Scientist: The target is a PqqD family protein from an Acidobacteriota bacterium: MKRKRNFLAMTPLRARDWNVGEDGRVRVLVPRYGSHRFGRWLAARVDRGPIRVRLDQTGSLVWKACDGTRNVAQIAEQVAPDLQAGSDEIHDRMSTYFRELEVSRFIRWQ

The starting binder is an antibody Fv: VH: EVQLVESGGGLVQPGGSLRLSCAASGFPSNLLRVHWVRQAPGKGLEWVASIILYRGSTYYADSVKGRFTISADTSKNTAYLQMNSLRAEDTAVYYCARRELLVPKDYWGQGTLVTVSS VL: DIQMTQSPSSLSASVGDRVTITCRASQSIGNRLAWYQQKPGKAPKLLIYSASRLQSGVPSRFSGSRSGTDFTLTISSLQPEDFATYYCQQNDLYLTTFGQGTKVEIK

The two are predicted to dock like this:
């Protein structure tokens, strides 16, 4: 219970550029050769843009909410209708999803 | 249709090499993480390797470290397992696997058989 | 490394029996444990995720529970289609390890 309360009060923030495709779903933009000076130089030299990582519809809704103004509990309440599950189950799914986004360096915590 | 398809299995002599592929199609999102799991005939499931695609982090079971390399081509939505210095005990069906997290669902390929024999 | 110790390695049971399979983690993994069913010649099928959450389409006779590092899969009334091998899996994003498996056979 205590760990669940701490996680629910944490505020995620997007750590990658992104856009929305024609299907209304998010694409997270991942630098192909890194985002440091050498990586940007290399990307420009080979004329290749960033990797576009597509999120599904629910993942897109969660991503859009990660603007640094909502904690996990607020995001979970916002997306609950799309998940059709009880509150405790949604929190478990969100915990695992945010951990995946964090290890992929797509989000950070404030 | 959402699926993972393994390929590249076959018969190989000890000390030989094979490269397995795991092609993903029909998924509503790109792969973020892929696992390889193997099962020797009559034996249990053994995790082999994992990759976090966009971070590039890789993880291996002790039994395969230094011999196997997991990689991915994100433009093809495909993961690979390069298997070198193969031994008889590497004989197994090799599965690739992924789990969706927000709407939990598990995906496994059909498996590809690798036989290491003289 | 986290070790998953699963028991028993096999059991025989009759249709209608209550079957219990246990899995012990060598250190705390929270609720990051899954249970799989595997029939011969098939890929594993997810039954339980997050220690106790029933996967969609899985019969309600299956349940999972946790007490500390001890995890239990229970089949409340064994059915003929439940003859299979069952695996627990520590399901971390970085590392994933399986228990040794429990073969459930009809008596």
């Amino acid at each position: 219970m205590k760990r669940k309360r701490n996680f629910l009060a944490m505020t995620p923030l997007r750590a990658r550029d992104w856009n929305v495709g024609e299907d209304g779903r998010v694409r997270v933009l991942v630098p192909r050769y890194g985002s440091h000076r050498f990586g940007r130089w290399l990307a420009a030299r080979v004329d290749r843009g960033p990797i576009r990582v597509r999120l599904d519809q629910t993942g897109s809704l969660v991503w859009k909410a990660c603007d640094g103004t909502r904690n996990v509990a607020q995001i979970a309440e916002q997306v609950a209708p799309d998940l059709q599950a009880g509150s405790d189950e949604i929190h478990d799914r969100m915990s695992t999803y945010f951990r995946e986004l964090e290890v992929s360096r797509f989000i950070r915590w404030q | 249709e959402v699926q993972l398809v393994e390929s590249g299995g076959g018969l190989v002599q000890p000390g030989g090499s094979l490269r397995l592929s795991c092609a993903a199609s029909g998924f509503p999102s790109n792969l973020l993480r892929v696992h390889w799991v193997r099962q020797a005939p009559g034996k249990g499931l053994e995790w082999v390797a994992s990759i976090i695609l966009y971070r590039g982090s890789t993880y291996y079971a002790d039994s395969v470290k230094g011999r196997f390399t997991i990689s991915a081509d994100t433009s093809k939505n495909t993961a690979y397992l390069q298997m070198n210095s193969l031994r008889a005990e590497d004989t197994a069906v090799y599965y690739c696997a992924r789990r969706e997290l927000l709407v939990p669902k598990d995906y496994w390929g059909q498996g590809t058989l690798v036989t290491v024999s003289s | 490394d986290i070790q998953m110790t699963q028991s028993p390695s096999s059991l025989s049971a009759s249709v209608g029996d209550r079957v219990t399979i246990t899995c012990r983690a060598s250190q705390s993994i929270g609720n990051r444990l899954a249970w799989y069913q595997q029939k011969p010649g098939k890929a594993p099928k997810l039954l339980i995720y997050s220690a106790s959450r029933l996967q969609s389409g899985v019969p309600s006779r299956f349940s999972g529970s946790r007490s500390g590092t001890d995890f239990t899969l229970t089949i409340s009334s064994l059915q003929p289609e439940d003859f299979a091998t069952y695996y627990c899996q520590q399901n971390d994003l970085y590392l994933t390890t399986f228990g040794q498996g429990t073969k459930v056979e009809i008596k």

Where does it sit?

Colleague: Against a strand around target Val53, the loop at Asp56, and a helical surface including Arg93, Tyr97 and Glu100. Numbering runs sequentially along each chain, and antibody residues are marked heavy or light. All structures and binding outcomes here are predicted, not measured.

Scientist: Would a variant with heavy Ile52Leu, heavy Leu102Phe and light Asn31Tyr beat the start?

Colleague: Most likely, yes, so it becomes the incumbent. The pose shifts. In CDR-H3, heavy Phe102 keeps leucine's contacts with target Thr58, Met94 and Tyr97 and extends to Gly59, Val62 and Leu83, suggesting a well-filled, largely hydrophobic pocket. Light Tyr31 newly reaches target Asp88, Glu89 and Asp92, while heavy 52 still meets target Val103. No single mutation can claim the gain.

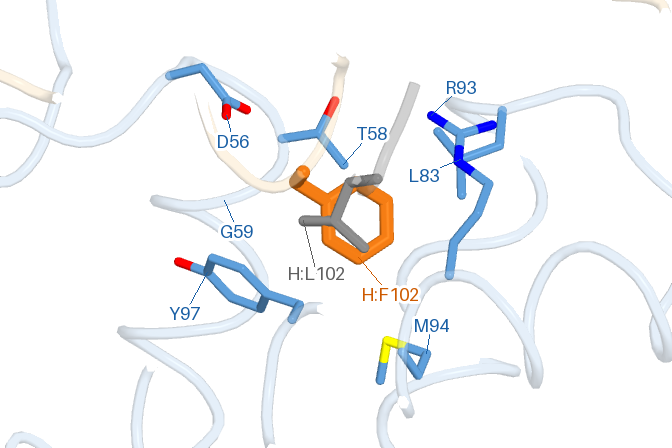
Heavy Leu102Phe near target Thr58, Met94 and Tyr97, with the old side chain gray, the new orange and the target blue. These views use one predicted model apiece and draw its polar contacts as dashes; the discussion ignores those that don't recur across predictions.

Scientist: True or false: heavy Leu32Tyr binds less tightly than the incumbent.

Colleague: True, as predicted. This CDR-H1 leucine lies against target Glu100 and Phe106. Tyrosine keeps both, adds Val53 and hydrogen-bonds to Glu100 and Ser104, so the contacts don't explain the loss.

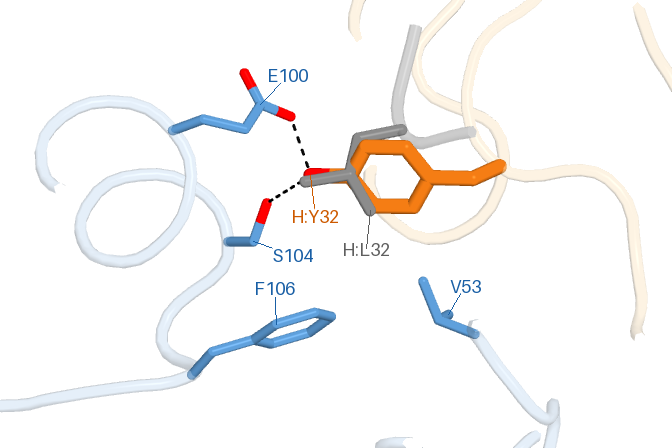
Heavy Leu32Tyr with target Val53, Glu100, Ser104 and Phe106.

Scientist: What is the expected effect of heavy Arg33His?

Colleague: Much weaker binding is expected. The CDR-H1 arginine forms a salt bridge with target Glu100. Histidine, shorter and mostly uncharged, hardly reaches it, which probably explains the drop.

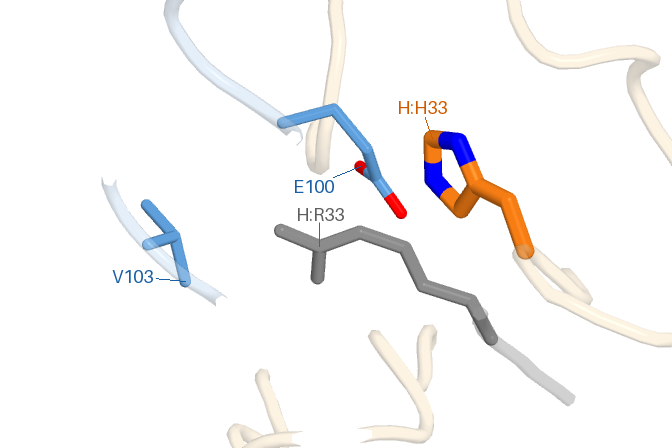
Heavy Arg33His with target Glu100 and Val103.

Scientist: How do heavy Tyr54Phe, heavy Leu101Glu and light Tyr31Phe change affinity?

Colleague: They probably lower it. Heavy 54 trades target Ile51 for Phe106, and light 31 keeps its contacts. Heavy 101, in CDR-H3, swaps packing against target Glu100 for a negative charge beside it. Repulsion is plausible, though that mutation isn't isolated.

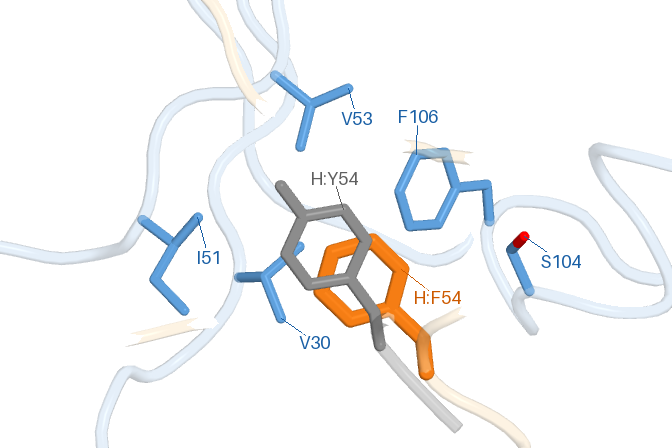
Heavy Tyr54Phe with target Val30, Ile51, Val53 and Phe106.

Scientist: Describe how heavy Ser29Pro, heavy Leu52Lys and light Leu93Thr compare with the incumbent.

Colleague: Predicted binding is far weaker. In CDR-L3, threonine gives up leucine's packing against target Thr96, Arg99 and Glu100. Heavy Lys52 brings a charge against hydrophobic target Val103, and heavy 29 makes little contact either way. Any of the three could contribute.

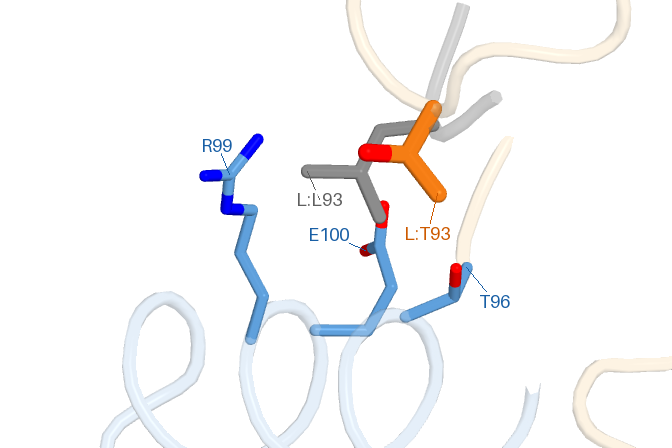
Light Leu93Thr with target Thr96, Arg99 and Glu100.

Scientist: Would heavy Phe102Ile beat the incumbent?

Colleague: Probably not; it would fall far short. Isoleucine retains target Thr58, Leu83 and Tyr97 but loses Gly59, Val62, Met94 and the backbone hydrogen bond to Asp56. Hydrophobicity alone seems insufficient without the ring's size and shape.

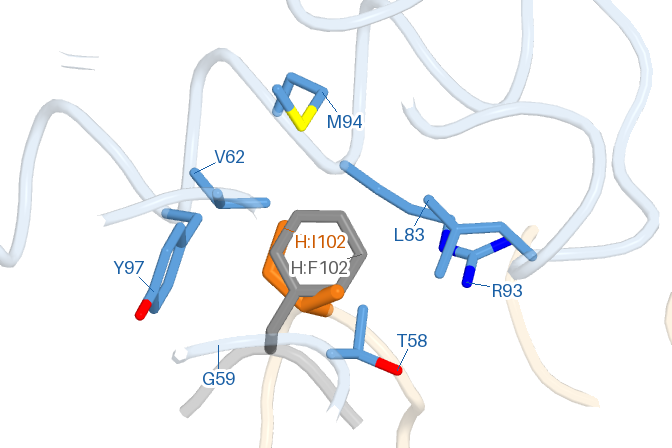
Heavy Phe102Ile with target Thr58, Gly59, Val62, Leu83, Met94 and Tyr97.

Scientist: True or false: heavy Tyr54Ser binds less tightly.

Colleague: False; it is predicted to bind more tightly and becomes the incumbent. This CDR-H2 position leaves target Val30, Ile51 and Val53, hydrogen-bonds to Ser104 and touches Phe106. Heavy Asn30 gains a backbone bond to target Arg52, and heavy framework Thr74 bonds to target Arg32. Perhaps the smaller residue lets its neighbors settle closer.

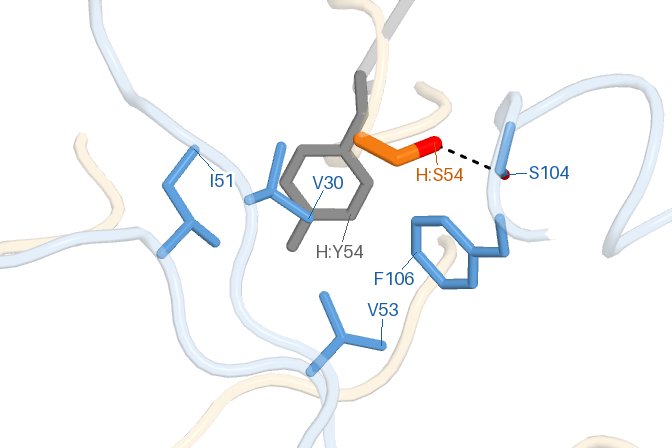
Heavy Tyr54Ser with target Val30, Ile51, Val53, Ser104 and Phe106.

Scientist: What should I expect from heavy Glu100Asp, light Asn91Tyr and light Leu93Ile?

Colleague: Diminished binding, by prediction. Heavy Glu100, in CDR-H3, forms salt bridges with target Arg25 and Arg54; aspartate loses both, perhaps for lack of reach. Light 91 loses a faint touch on target Arg93, and light 93 exchanges target Thr96 for Arg99. Blame may be shared.

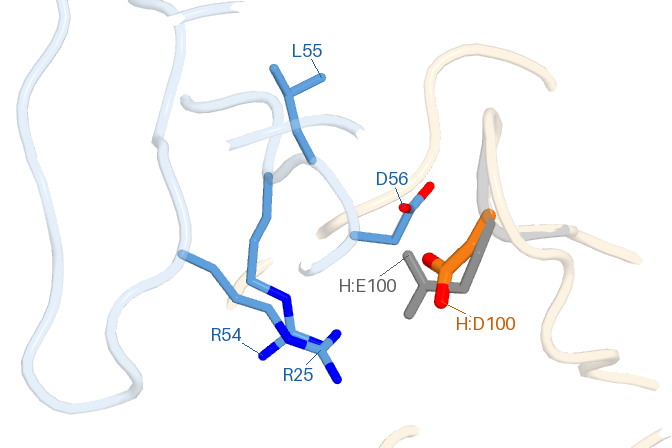
Heavy Glu100Asp with target Arg25, Arg54 and Asp56.

Scientist: How do heavy Asn30Tyr, heavy Leu32Ile and light Gly30Ser change affinity?

Colleague: They probably leave it about unchanged, so the incumbent stays. Heavy 30 keeps its backbone bonds to target Arg52 and Arg54, which need no particular side chain, and adds Ile51. Heavy Ile32 preserves leucine's contacts. Light Ser30 gains a hydrogen bond to target Asp92 as light Tyr31 loses one.

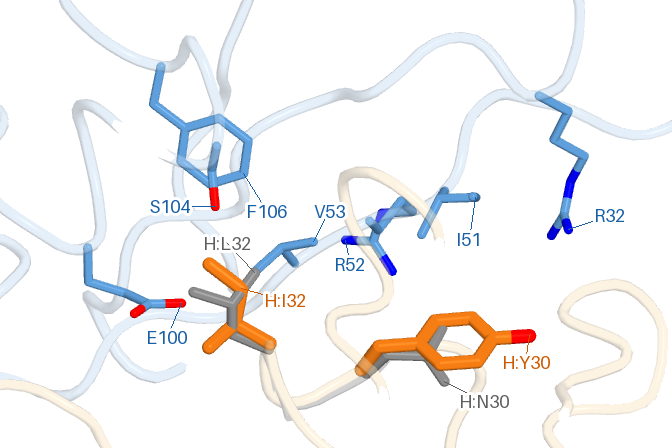
Heavy Leu32Ile and Asn30Tyr with target Ile51, Arg52, Val53, Glu100 and Phe106.

Scientist: Describe heavy Arg33His on this newer incumbent.

Colleague: Its modelled binding is much weaker. Histidine now hydrogen-bonds to target Glu100, but that apparently cannot replace arginine's salt bridge and packing.

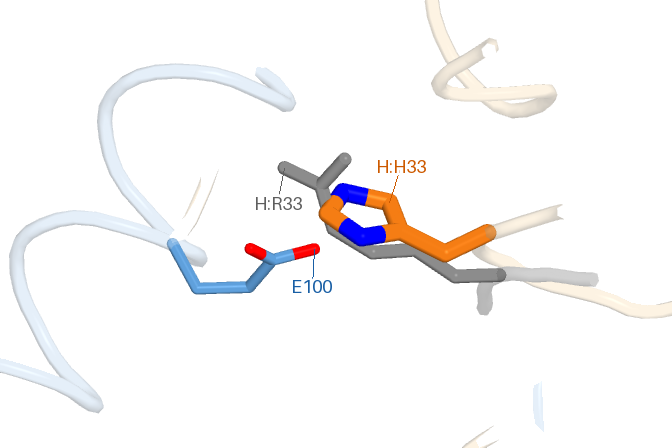
Heavy Arg33His with target Glu100.

Scientist: Would heavy Ser29Trp, Val103Asp and Asp106Tyr beat the incumbent?

Colleague: Most likely, yes, and all three are carried forward. In CDR-H3, heavy Val103 only grazed the target; aspartate makes a salt bridge with target Arg93 and a backbone bond to Asp56. Heavy 29 moves from target Arg52 to Arg54, and heavy 106 has no lasting contact before or after. The charge pair is an appealing explanation, but it isn't tested alone.

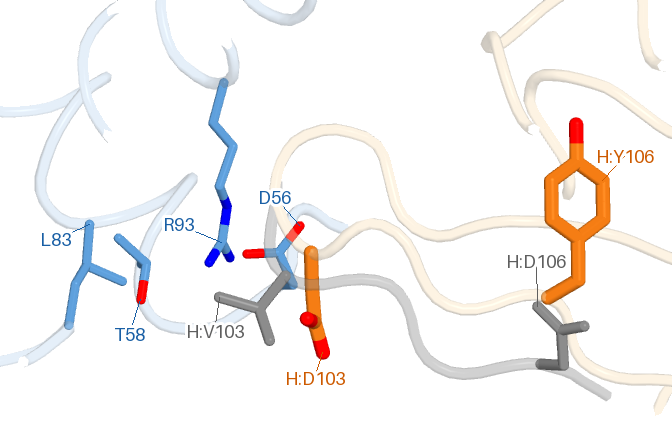
Heavy Val103Asp and Asp106Tyr with target Asp56, Thr58, Leu83 and Arg93.

Scientist: True or false: heavy Trp29Ser, heavy Phe102Gly and light Tyr94Phe weaken binding.

Colleague: True, and the predicted loss is large. Glycine has no side chain for the pocket beside target Tyr97, the likeliest cause, and the pose shifts. Heavy 29 also releases target Arg54, while light 94 moves from target Arg99 to Val103.

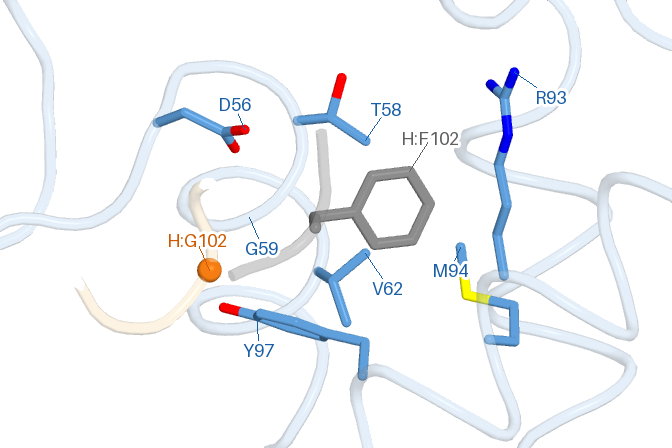
Heavy Phe102Gly with target Thr58, Gly59, Met94 and Tyr97.

Scientist: What is expected of heavy Leu53Ile, heavy Phe102Glu and light Arg53Tyr?

Colleague: Sharply diminished binding is expected. No reliable pose emerges, so the new contacts are unknown. Heavy Leu53 only brushed target Ile51. Putting a charge in the hydrophobic pocket could be costly, as could removing light Arg53's salt bridge with target Glu89.

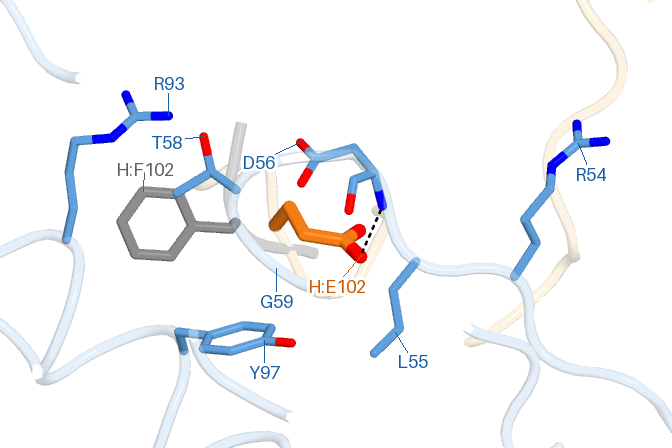
Heavy Phe102Glu with target Thr58, Gly59, Arg93 and Tyr97.

Scientist: How do heavy Pro28Leu, Leu101Ile and Phe102Ile change affinity?

Colleague: They probably lower it greatly. Heavy Ile102 loses target Leu83, Arg93 and Met94, echoing its poor showing alone. Heavy 101 trades target Glu100 for Leu55, and heavy 28 loses a marginal contact with target Arg54.

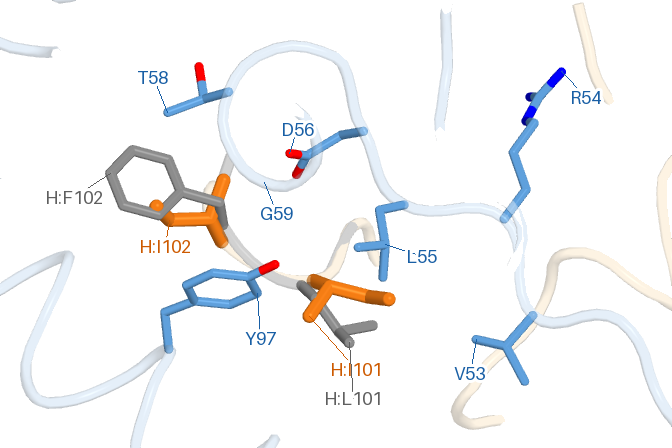
Heavy Phe102Ile and Leu101Ile with target Leu55, Asp56, Thr58, Gly59 and Tyr97.

Scientist: Describe how heavy Leu32Pro, heavy Leu101Phe and light Tyr31Asn compare.

Colleague: Computed binding is far weaker. Heavy Pro32 abandons target Val53 and Glu100. Light Asn31 hydrogen-bonds to target Asp92 but lacks tyrosine's packing along that acidic stretch. Heavy Phe101 touches more target residues, including Val53 and Phe106, yet loses its backbone bond to Asp56. Their separate effects are unresolved.

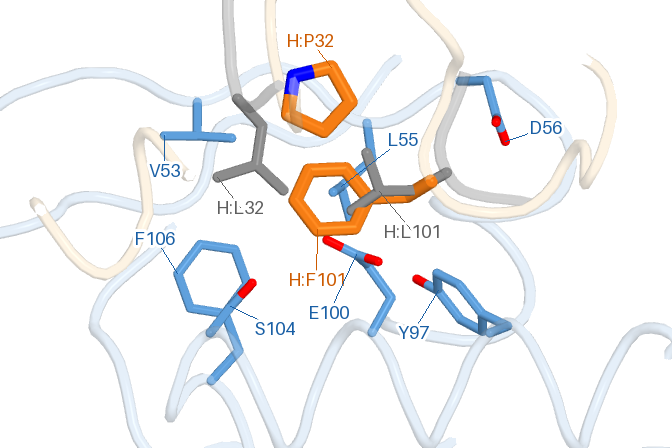
Heavy Leu101Phe and Leu32Pro with target Val53, Asp56, Tyr97, Glu100 and Phe106.

Scientist: Would heavy Asn30Phe, heavy Leu32Asp and light Arg32Ala beat the incumbent?

Colleague: Probably not; they would fall well short. The pose shifts, and heavy 30 leaves target Ile51 and Arg52 for a patch including Leu55, Tyr97 and Phe106. Heavy Asp32 loses target Val53 and Glu100, possibly repelled by the latter, and light Ala32 forfeits the salt bridge to target Asp92.

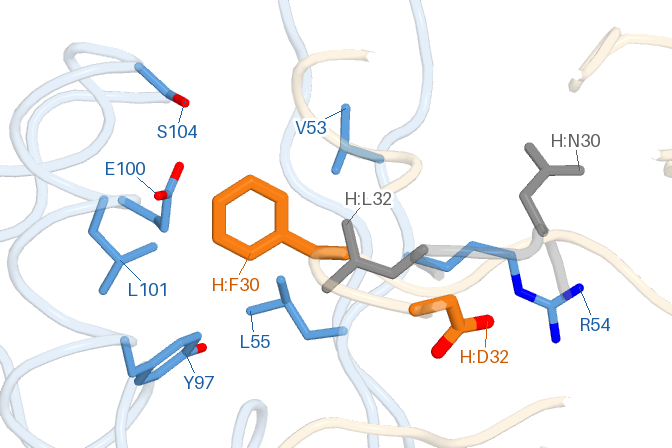
Heavy Asn30Phe and Leu32Asp with target Val53, Leu55, Tyr97 and Glu100, the old binder overlaid on the new pose.

Scientist: Which design is best overall?

Colleague: The one carrying heavy Ser29Trp, Ile52Leu, Tyr54Ser, Leu102Phe, Val103Asp and Asp106Tyr, plus light Asn31Tyr. It is predicted to bind far better than the start, with a confidently modelled interface: VH: EVQLVESGGGLVQPGGSLRLSCAASGFPWNLLRVHWVRQAPGKGLEWVASILLSRGSTYYADSVKGRFTISADTSKNTAYLQMNSLRAEDTAVYYCARRELFDPKYYWGQGTLVTVSS VL: DIQMTQSPSSLSASVGDRVTITCRASQSIGYRLAWYQQKPGKAPKLLIYSASRLQSGVPSRFSGSRSGTDFTLTISSLQPEDFATYYCQQNDLYLTTFGQGTKVEIK

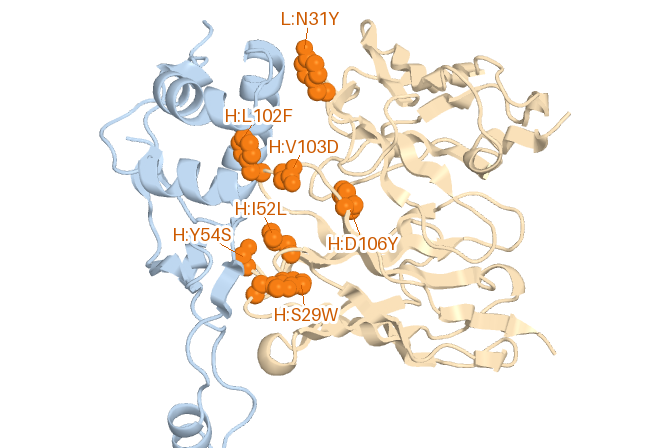
The final complex, target pale blue and binder pale orange, with side chains that differ from the start as orange spheres.

Scientist: What does this target want from a binder?

Colleague: The predictions most clearly favor phenylalanine at heavy 102, filling the pocket beside target Met94 and Tyr97, and arginine at heavy 33, pairing with target Glu100. They prefer small, polar serine to tyrosine at heavy 54, and leucine to tyrosine at heavy 32, where isoleucine appears tolerated.

Less certainly, since these mutations come in groups, they favor aspartate at heavy 103 for target Arg93, glutamate at heavy 100, and leucines at heavy 101 and light 93. Tyrosine at light 31 and arginines at light 32 and 53 seem to suit the acidic stretch from target Asp88 to Asp92.

They argue against shrinking or charging heavy 102, replacing heavy Arg33 with histidine, and putting acids at heavy 32 or 101, near target Glu100. Extra contacts alone do not ensure better predicted binding.